Scientist: The target is a thioredoxin-like fold domain-containing protein from Candidatus Saccharibacteria.

Target sequence: MRAVVIYKERSDHAREVDDYMRDYTRQTGKRLEVIDPDSRDGADFCRVYDVVEYPTILALSDDGQVLKQWRGRPLPVIGQVGYYG

Starting nanobody, numbered sequentially: QLQLVESGGGLVQAGGSMRLSCAASGTISSFPVGWHRQAPGKQRELVARILGGTTKYDDSVKGRFTISRDNTKNTVYLQMNSLKVEDTAVYYCAALKLRFSSSGLSFNLYWGQGTQVTVSS

In silico complex, binder last:
């Protein structure tokens, strides 16, 4: 299982997500993986996974199945995401 | 290495039906699989995708196209009904595979070579 965050680095939500990711690593020892929805590959990911709101956090299986999704704000409690990895 | 092979394309009259198949060289039951199309002079667009038990369609094909999967055959289908001239395109299947490495998350779309669908009026 892995957790990923999809957000735009040049946006009004970027600072909040950056702070969240630092706190996530501090509290869990794990790193949230980042997908840039404005990149070519990130845009393809978002179309396939139907990510239309930012920020979004996905918990994914090793095979890429969506186990849990948190759309938009507020960002979820870190422990909820940390359960998935 | 996952390989995808599309088949079932060809010439069909408007209003007709056609089924495309995407056969995989390995297990794709858990991977997101999509059908994309590219008309001459247009950008490639996602038409339909299947992810686990859920499906999603582009608005231009809703109610006319159906994506399905047969996991016993490692095959994904696109049933196309009520075909229109504007559906003319090369159709590609693609599977999305996540890779987690020491440098972080990456992912790739594995593409077939495509199958031509031509809808004549």
């Amino acid at each position: 299982m892995r957790a990923v965050v999809i957000y735009k680095e040049r946006s009004d939500h970027a600072r909040e997500v950056d702070d969240y990711m630092r706190d996530y690593t501090r509290q869990t020892g794990k790193r949230l993986e980042v997908i840039d929805p404005d990149s070519r590959d990130g845009a393809d990911f978002c179309r396939v996974y139907d990510v239309v709101e930012y920020p979004t956090i996905l918990a994914l299986s090793d095979d890429g199945q969506v186990l849990k999704q948190w759309r938009g704000r507020p960002l979820p409690v870190i422990g909820q995401v940390g359960y998935y990895g | 290495q996952l390989q995808l092979v599309e088949s079932g394309g060809g010439l069909v009259q408007a209003g007709g039906s056609m089924r495309l198949s995407c056969a995989a060289s390995g297990t794709i039951s858990s991977f997101p699989v999509g059908w994309h199309r590219q008309a001459p002079g247009k950008q490639r667009e996602l038409v339909a995708r299947i992810l686990g038990g859920t499906t999603k369609y582009d608005d231009s094909v809703k109610g006319r196209f159906t994506i399905s999967r047969d996991n016993t055959k490692n095959t994904v289908y696109l049933q196309m009904n009520s075909l229109k001239v504007e559906d003319t395109a090369v159709y590609y299947c693609a599977a999305l595979k996540l890779r987690f490495s020491s440098s972080g998350l990456s992912f790739n779309l594995y593409w077939g070579q495509g199958t031509q669908v031509t809808v004549s009026s």

Colleague: The structures and binding outcomes here are all predictions, with no measurements behind them.

Scientist: I'm thinking about G52A, K56F and F100V for the binder. Worth it?

Colleague: Probably not; binding is predicted to fall. In the starting design, our parent, the binder's Gly52 backbone hydrogen-bonds to target Gln65, Lys56 forms a salt bridge with target Asp50, and Phe100 rests against target Arg2. Phenylalanine cannot keep that charge pair, but the variant has no reliable placement, so the cause stays open.

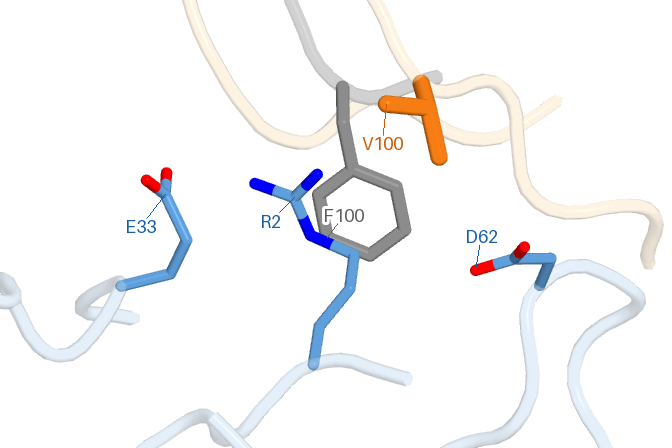
F100V is shown with the old side chain in gray, the new one in orange, and target Arg2, Glu33 and Asp62 in blue. Throughout, dashed lines are the polar contacts of just the one model drawn; only those that persist from model to model count as bonds in the text.

Scientist: Is the variant with L51I and L105F a stronger binder than the parent, or a weaker one?

Colleague: A stronger one, by prediction, and it becomes the parent. In CDR2, Ile51 keeps target Tyr49 and adds Gln65. In CDR3, Phe105 gives up a backbone hydrogen bond to target Glu33 but still covers the target's Val4, Glu33 and Ile35, and reaches Leu60. Broader packing may explain the gain, though neither swap is isolated.

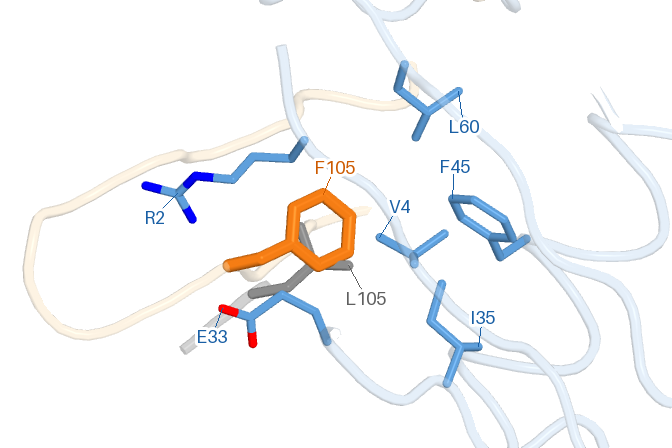
L105F is shown with target Val4, Glu33, Ile35 and Leu60.

Scientist: How does P32T alter the way the binder recognises the target?

Colleague: Predicted recognition worsens. Pro32 in CDR1 lies against target Tyr49, whereas threonine hydrogen-bonds to it. Framework contacts appear, but binder Ser30 leaves target Asp63 and binder Arg49 loses its bond to the target's Val48 backbone. Proline's rigidity may help position the loop.

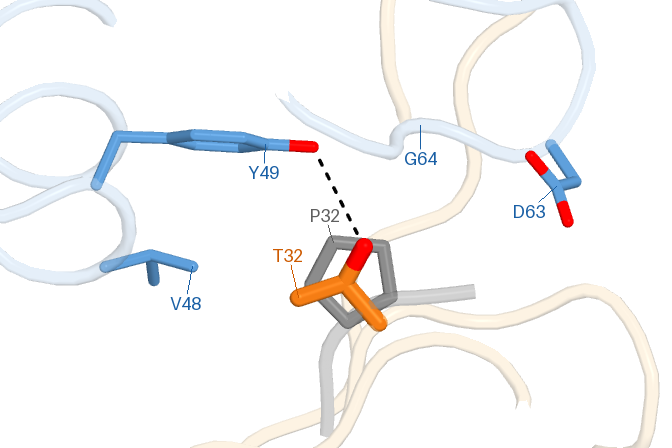
P32T is shown with target Val48, Tyr49 and Asp63.

Scientist: Is G104H worth making?

Colleague: Not for binding; little change is expected, so the parent stays. Binder Gly104 bonds through its backbone to target Arg2, while histidine only grazes the target's Arg2 and Glu33. The added ring seems to find little to hold.

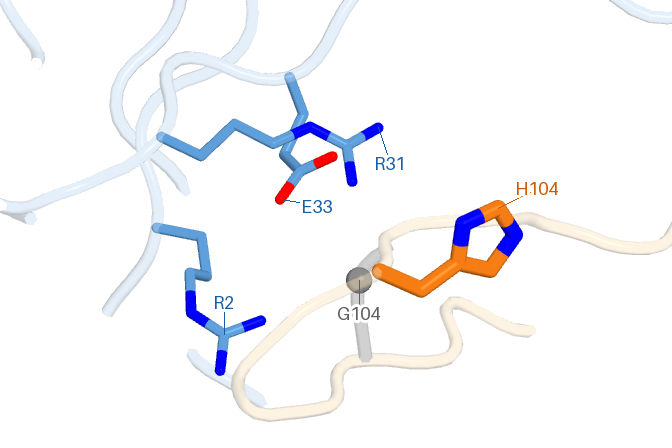
G104H is shown with target Arg2, Arg31 and Glu33.

Scientist: Do S30N and P32T together make a stronger binder or a weaker one?

Colleague: A weaker one is predicted. Binder Ser30 sits against target Asp63, which asparagine hardly reaches, and Thr32 again trades packing on target Tyr49 for a hydrogen bond. P32T is already unfavorable alone, so we can only say that S30N fails to rescue it.

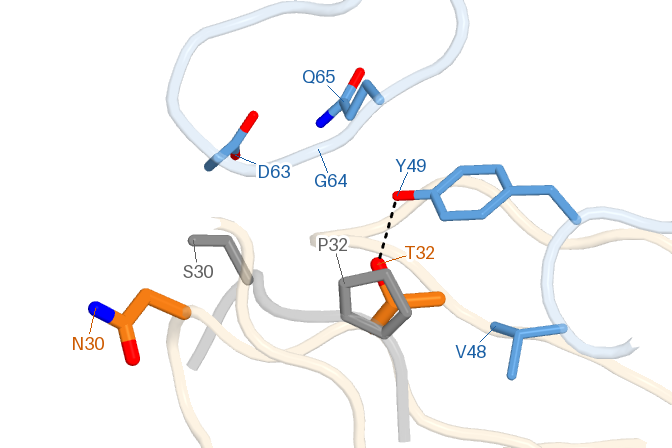
P32T and S30N are shown with target Tyr49, Asp63 and Gln65.

Scientist: What does L96Q do to recognition?

Colleague: It worsens sharply in the prediction. Binder Leu96 nestles among the target's Phe45, Val48 and Tyr49. Glutamine keeps just a hydrogen bond to that tyrosine, and the binder shifts. A polar amide is probably a poor substitute for hydrocarbon against this greasy helix face.

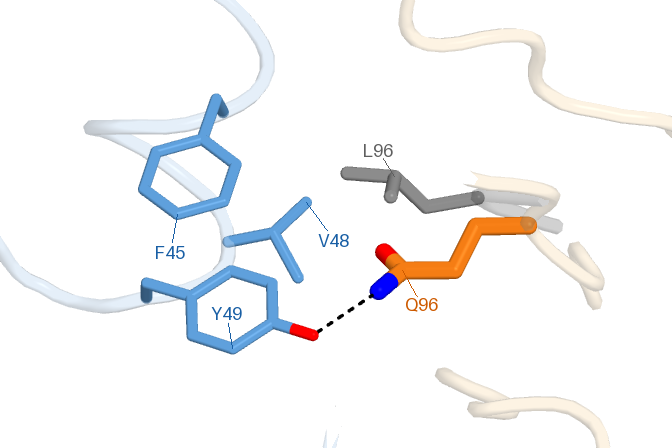
L96Q is shown with target Phe45, Val48 and Tyr49.

Scientist: Would F107N be worth it?

Colleague: Probably, yes. A gain in binding is predicted, making this the parent. Binder Phe107 touches the target's Ile35, Asp41 and Phe45. Asparagine concentrates on Asp41, packing against it and making hydrogen bonds involving each partner's backbone, which may suit this polar end of the helix. Binder Leu98 also picks up target Phe45 and Tyr49.

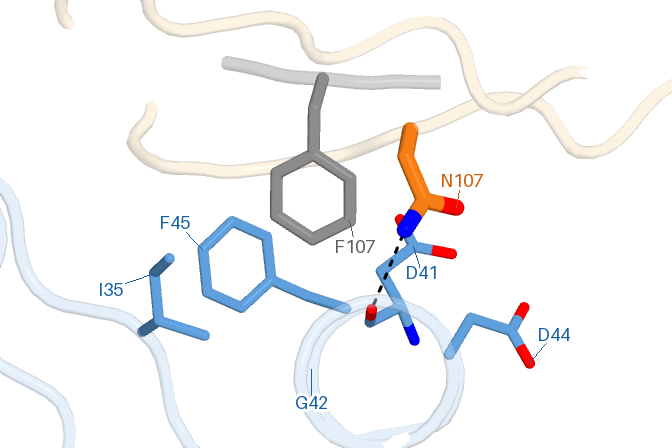
F107N is shown with target Ile35, Asp41 and Phe45.

Scientist: Stronger or weaker with G53D and N107F?

Colleague: Weaker, as modelled. Binder Gly53 skims target Gln65, while aspartate finds no lasting partner. Phe107 regains target Ile35 and Phe45 but loses the hydrogen bonds to Asp41. The binder shifts, and its Leu98 leaves target Phe45 and Tyr49. Undoing the previous gain could account for the decline.

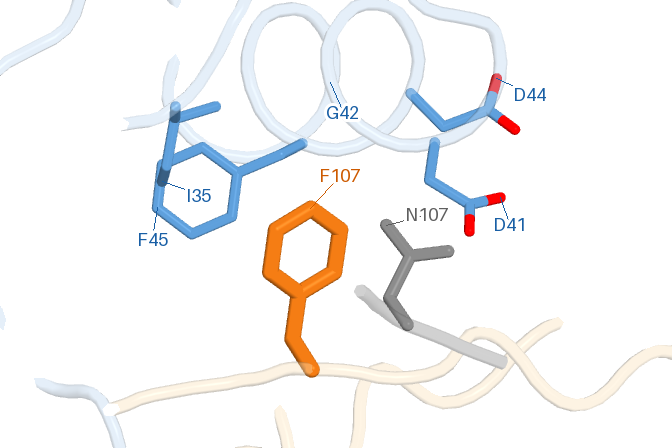
N107F is shown with target Ile35, Asp41 and Phe45.

Scientist: How do F31D, N107F and L109F alter recognition?

Colleague: Predicted recognition improves, and all three pass into the parent. Binder Leu109 only brushes target Asp44, but phenylalanine spreads over the target's Asp44, Phe45 and Val48. Phe107 again exchanges hydrogen bonds for wider packing, and Asp31 lightly meets target Asp63 where Phe31 has no steady contact. The binder shifts, and its framework Arg44 forms a salt bridge with target Asp44. The ring at 109 plausibly helps by covering more of the helix, but its share cannot be separated.

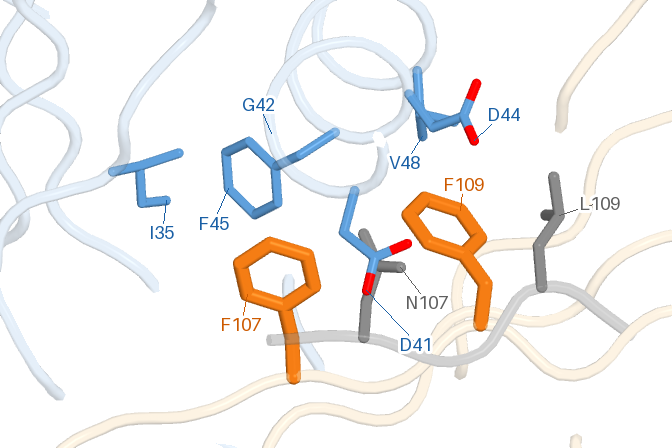
N107F and L109F are shown with target Asp41, Asp44, Phe45 and Val48.

Scientist: I'm considering L98F, F105S and F107L. Worth it?

Colleague: Probably not; binding is predicted to fall steeply. Binder residue 98 moves from target Gly64 to Arg2, Phe45 and Leu60. However, Ser105 loses the hold on target Val4, Glu33 and Ile35, and Leu107 drops target Asp41. Serine is likely too small and polar to replace the ring, though the other swaps may contribute.

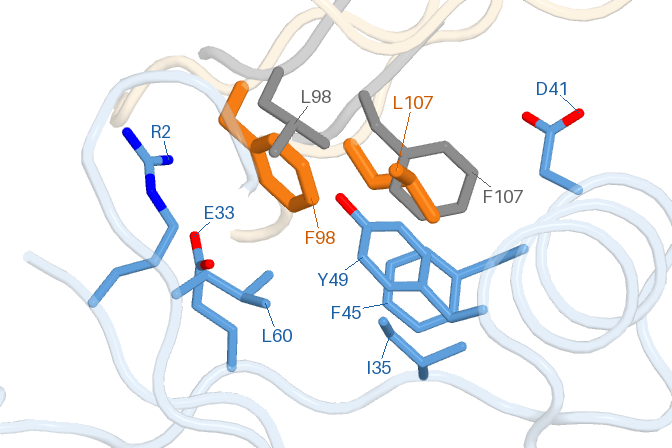
L98F and F107L are shown with target Arg2, Ile35, Asp41, Phe45 and Leu60.

Scientist: Is the variant with S30D and G53D stronger or weaker?

Colleague: Neither; it is expected to bind about equally, and the parent stays. Binder Asp30 still touches target Asp63, but like charges now meet where serine makes a hydrogen bond. Binder residue 53 has no steady contact either way. The contacts don't explain why the apparent repulsion costs so little.

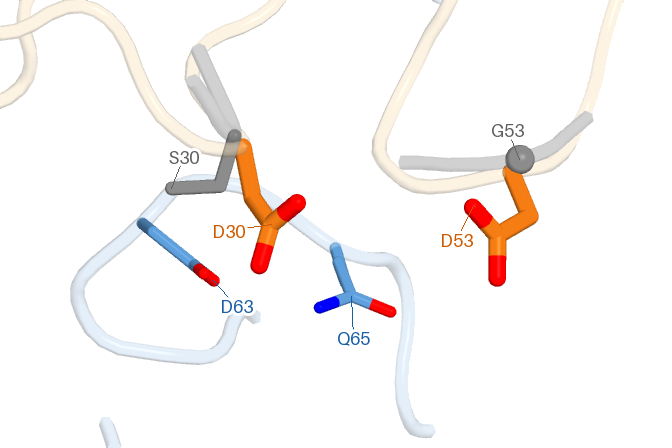
S30D and G53D are shown with target Asp63 and Gln65.

Scientist: How does recognition respond to L98V and F107L?

Colleague: It is predicted to worsen greatly. Binder Leu98 rests on target Gly64, while the shorter valine only skims the target's Tyr49, Asp62 and Gly64. Leu107 keeps target Ile35 and Phe45 but loses Asp41, and binder Arg44 loses its salt bridge. Shrinking both side chains may leave the interface underfilled.

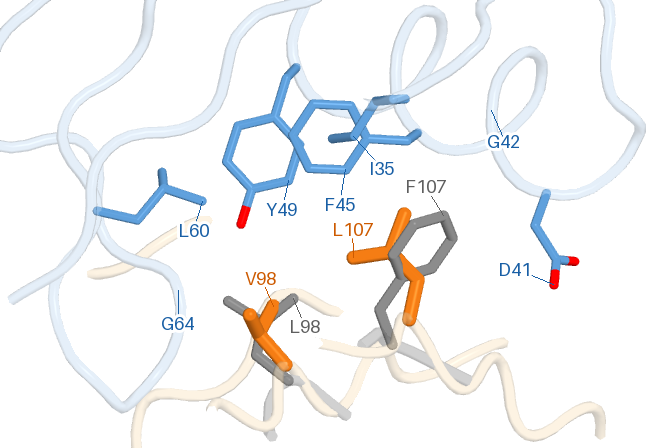
F107L and L98V are shown with target Ile35, Asp41, Phe45 and Gly64.

Scientist: Are L96E and F109Y worth making?

Colleague: Probably not; a large loss of binding is predicted. In the parent, Leu96 contacts target Phe45 and Tyr49, and Phe109 contacts target Asp44, Phe45 and Val48. The variant cannot be placed with confidence. A charge against that hydrophobic face could be costly, echoing L96Q, but the tyrosine's effect is unknown.

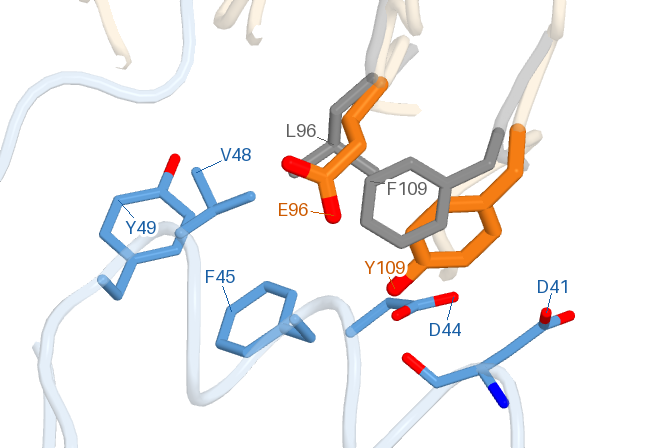
F109Y and L96E are laid onto the parent's pose, with target Asp44, Phe45, Val48 and Tyr49.

Scientist: Which describes R49Y, I51L and F105P together, stronger or weaker?

Colleague: Weaker, by prediction. Binder Tyr49 leans on target Val48 but lacks arginine's hydrogen bond to its backbone. Binder Leu51 keeps target Val48 while losing Tyr49 and Gln65, and Pro105 lets go of target Val4, Glu33 and Ile35. Each swap removes something, so any could be responsible.

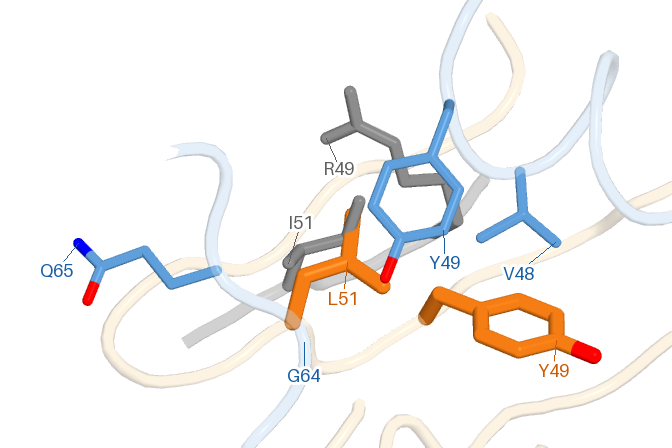
I51L and R49Y are shown with target Val48, Tyr49 and Gln65.

Scientist: How do R49S and L98F change recognition?

Colleague: Modelled recognition worsens. Binder Phe98 keeps target Gly64 and adds Phe45, Tyr49 and Leu60. But Ser49 scarcely reaches target Val48, losing the hydrogen bond, and binder Lys56 loses its salt bridge with target Asp50. Extra packing may not repay those polar losses, or the ring itself may fit poorly.

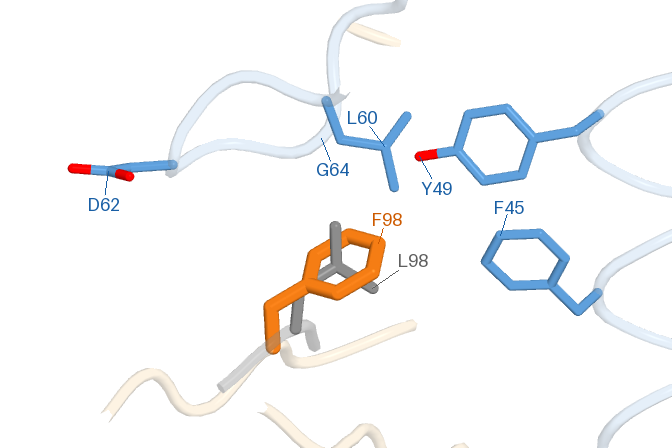
L98F is shown with target Phe45, Tyr49, Leu60 and Gly64.

Scientist: What about I51P, F105M and F107L? Worth it?

Colleague: Probably not; computed binding drops a long way. The parent's Ile51 lies on target Val48, Tyr49 and Gln65, while its Phe105 and Phe107 both meet target Ile35 and nearby residues. No dependable pose emerges for the variant. Losing both rings while constraining the CDR2 backbone is a plausible cause.

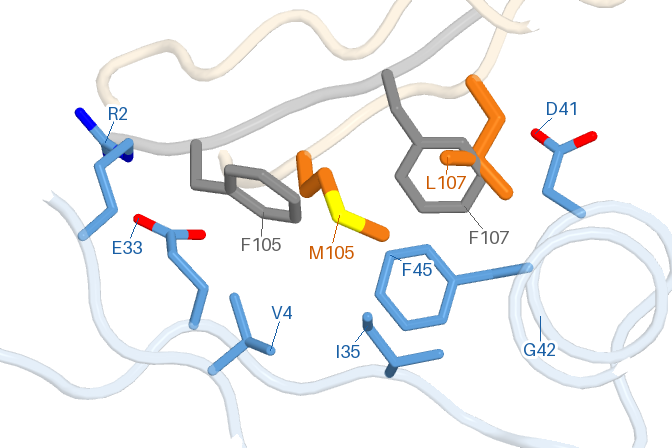
F105M and F107L are shown with target Val4, Glu33, Ile35, Asp41 and Phe45.

Scientist: With S30T and F105L, is the binder stronger or weaker?

Colleague: Weaker, the prediction says. Binder Thr30 touches target Asp63 without serine's hydrogen bond. Leu105 keeps target Val4 and regains the backbone bond to Glu33, but loses Ile35, and the binder's Arg44 salt bridge goes too. This fits a preference for a large ring at 105, without isolating it.

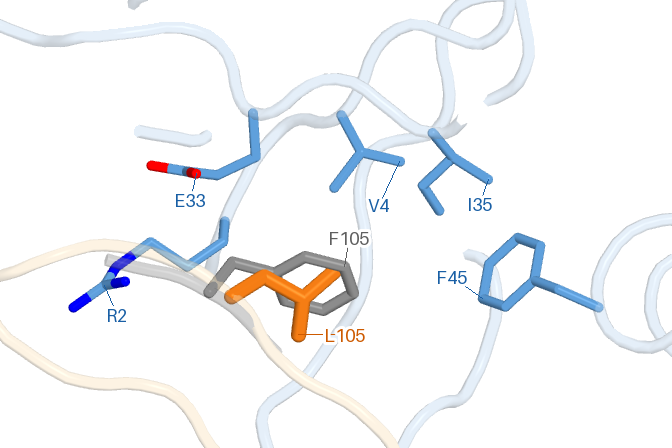
F105L is shown with target Val4, Glu33 and Ile35.

Scientist: Which design is best overall?

Colleague: The one carrying F31D, L51I, L105F and L109F, with residue 107 back to phenylalanine. It is predicted to bind far better than the start, and confidence in its modelled interface is moderate.

Its sequence: QLQLVESGGGLVQAGGSMRLSCAASGTISSDPVGWHRQAPGKQRELVARIIGGTTKYDDSVKGRFTISRDNTKNTVYLQMNSLKVEDTAVYYCAALKLRFSSSGFSFNFYWGQGTQVTVSS

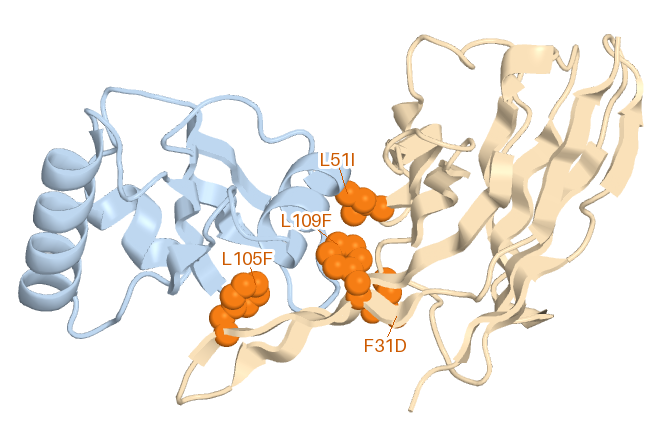
The final complex shows the target in pale blue and the binder in pale orange, with side chains that differ from the start as orange spheres.

Scientist: So what does this target want from a binder?

Colleague: The predictions favor hydrophobic cover for the target helix bearing Phe45, Val48 and Tyr49, supplied by binder Ile51, Leu96 and Phe109. Leu96 has the clearest support, from a single swap. They also favor binder Phe105 across the target's strand residues Val4, Glu33 and Ile35, and leucine at binder position 98. At binder position 107, asparagine beats phenylalanine as a lone swap, yet the best design pairs Phe107 with Phe109; asparagine is untested in that setting.

Around this core, they favor keeping binder Pro32 and the polar links: binder Arg49 to the target's Val48 backbone, Lys56 to target Asp50, and Arg44 to target Asp44. Binder positions 30, 53 and 104 seem to tolerate some change. The predictions argue against polar or charged residues at 96 and threonine at 32. They also disfavor smaller side chains at 105 and leucine at 107, though that evidence comes only from combined swaps.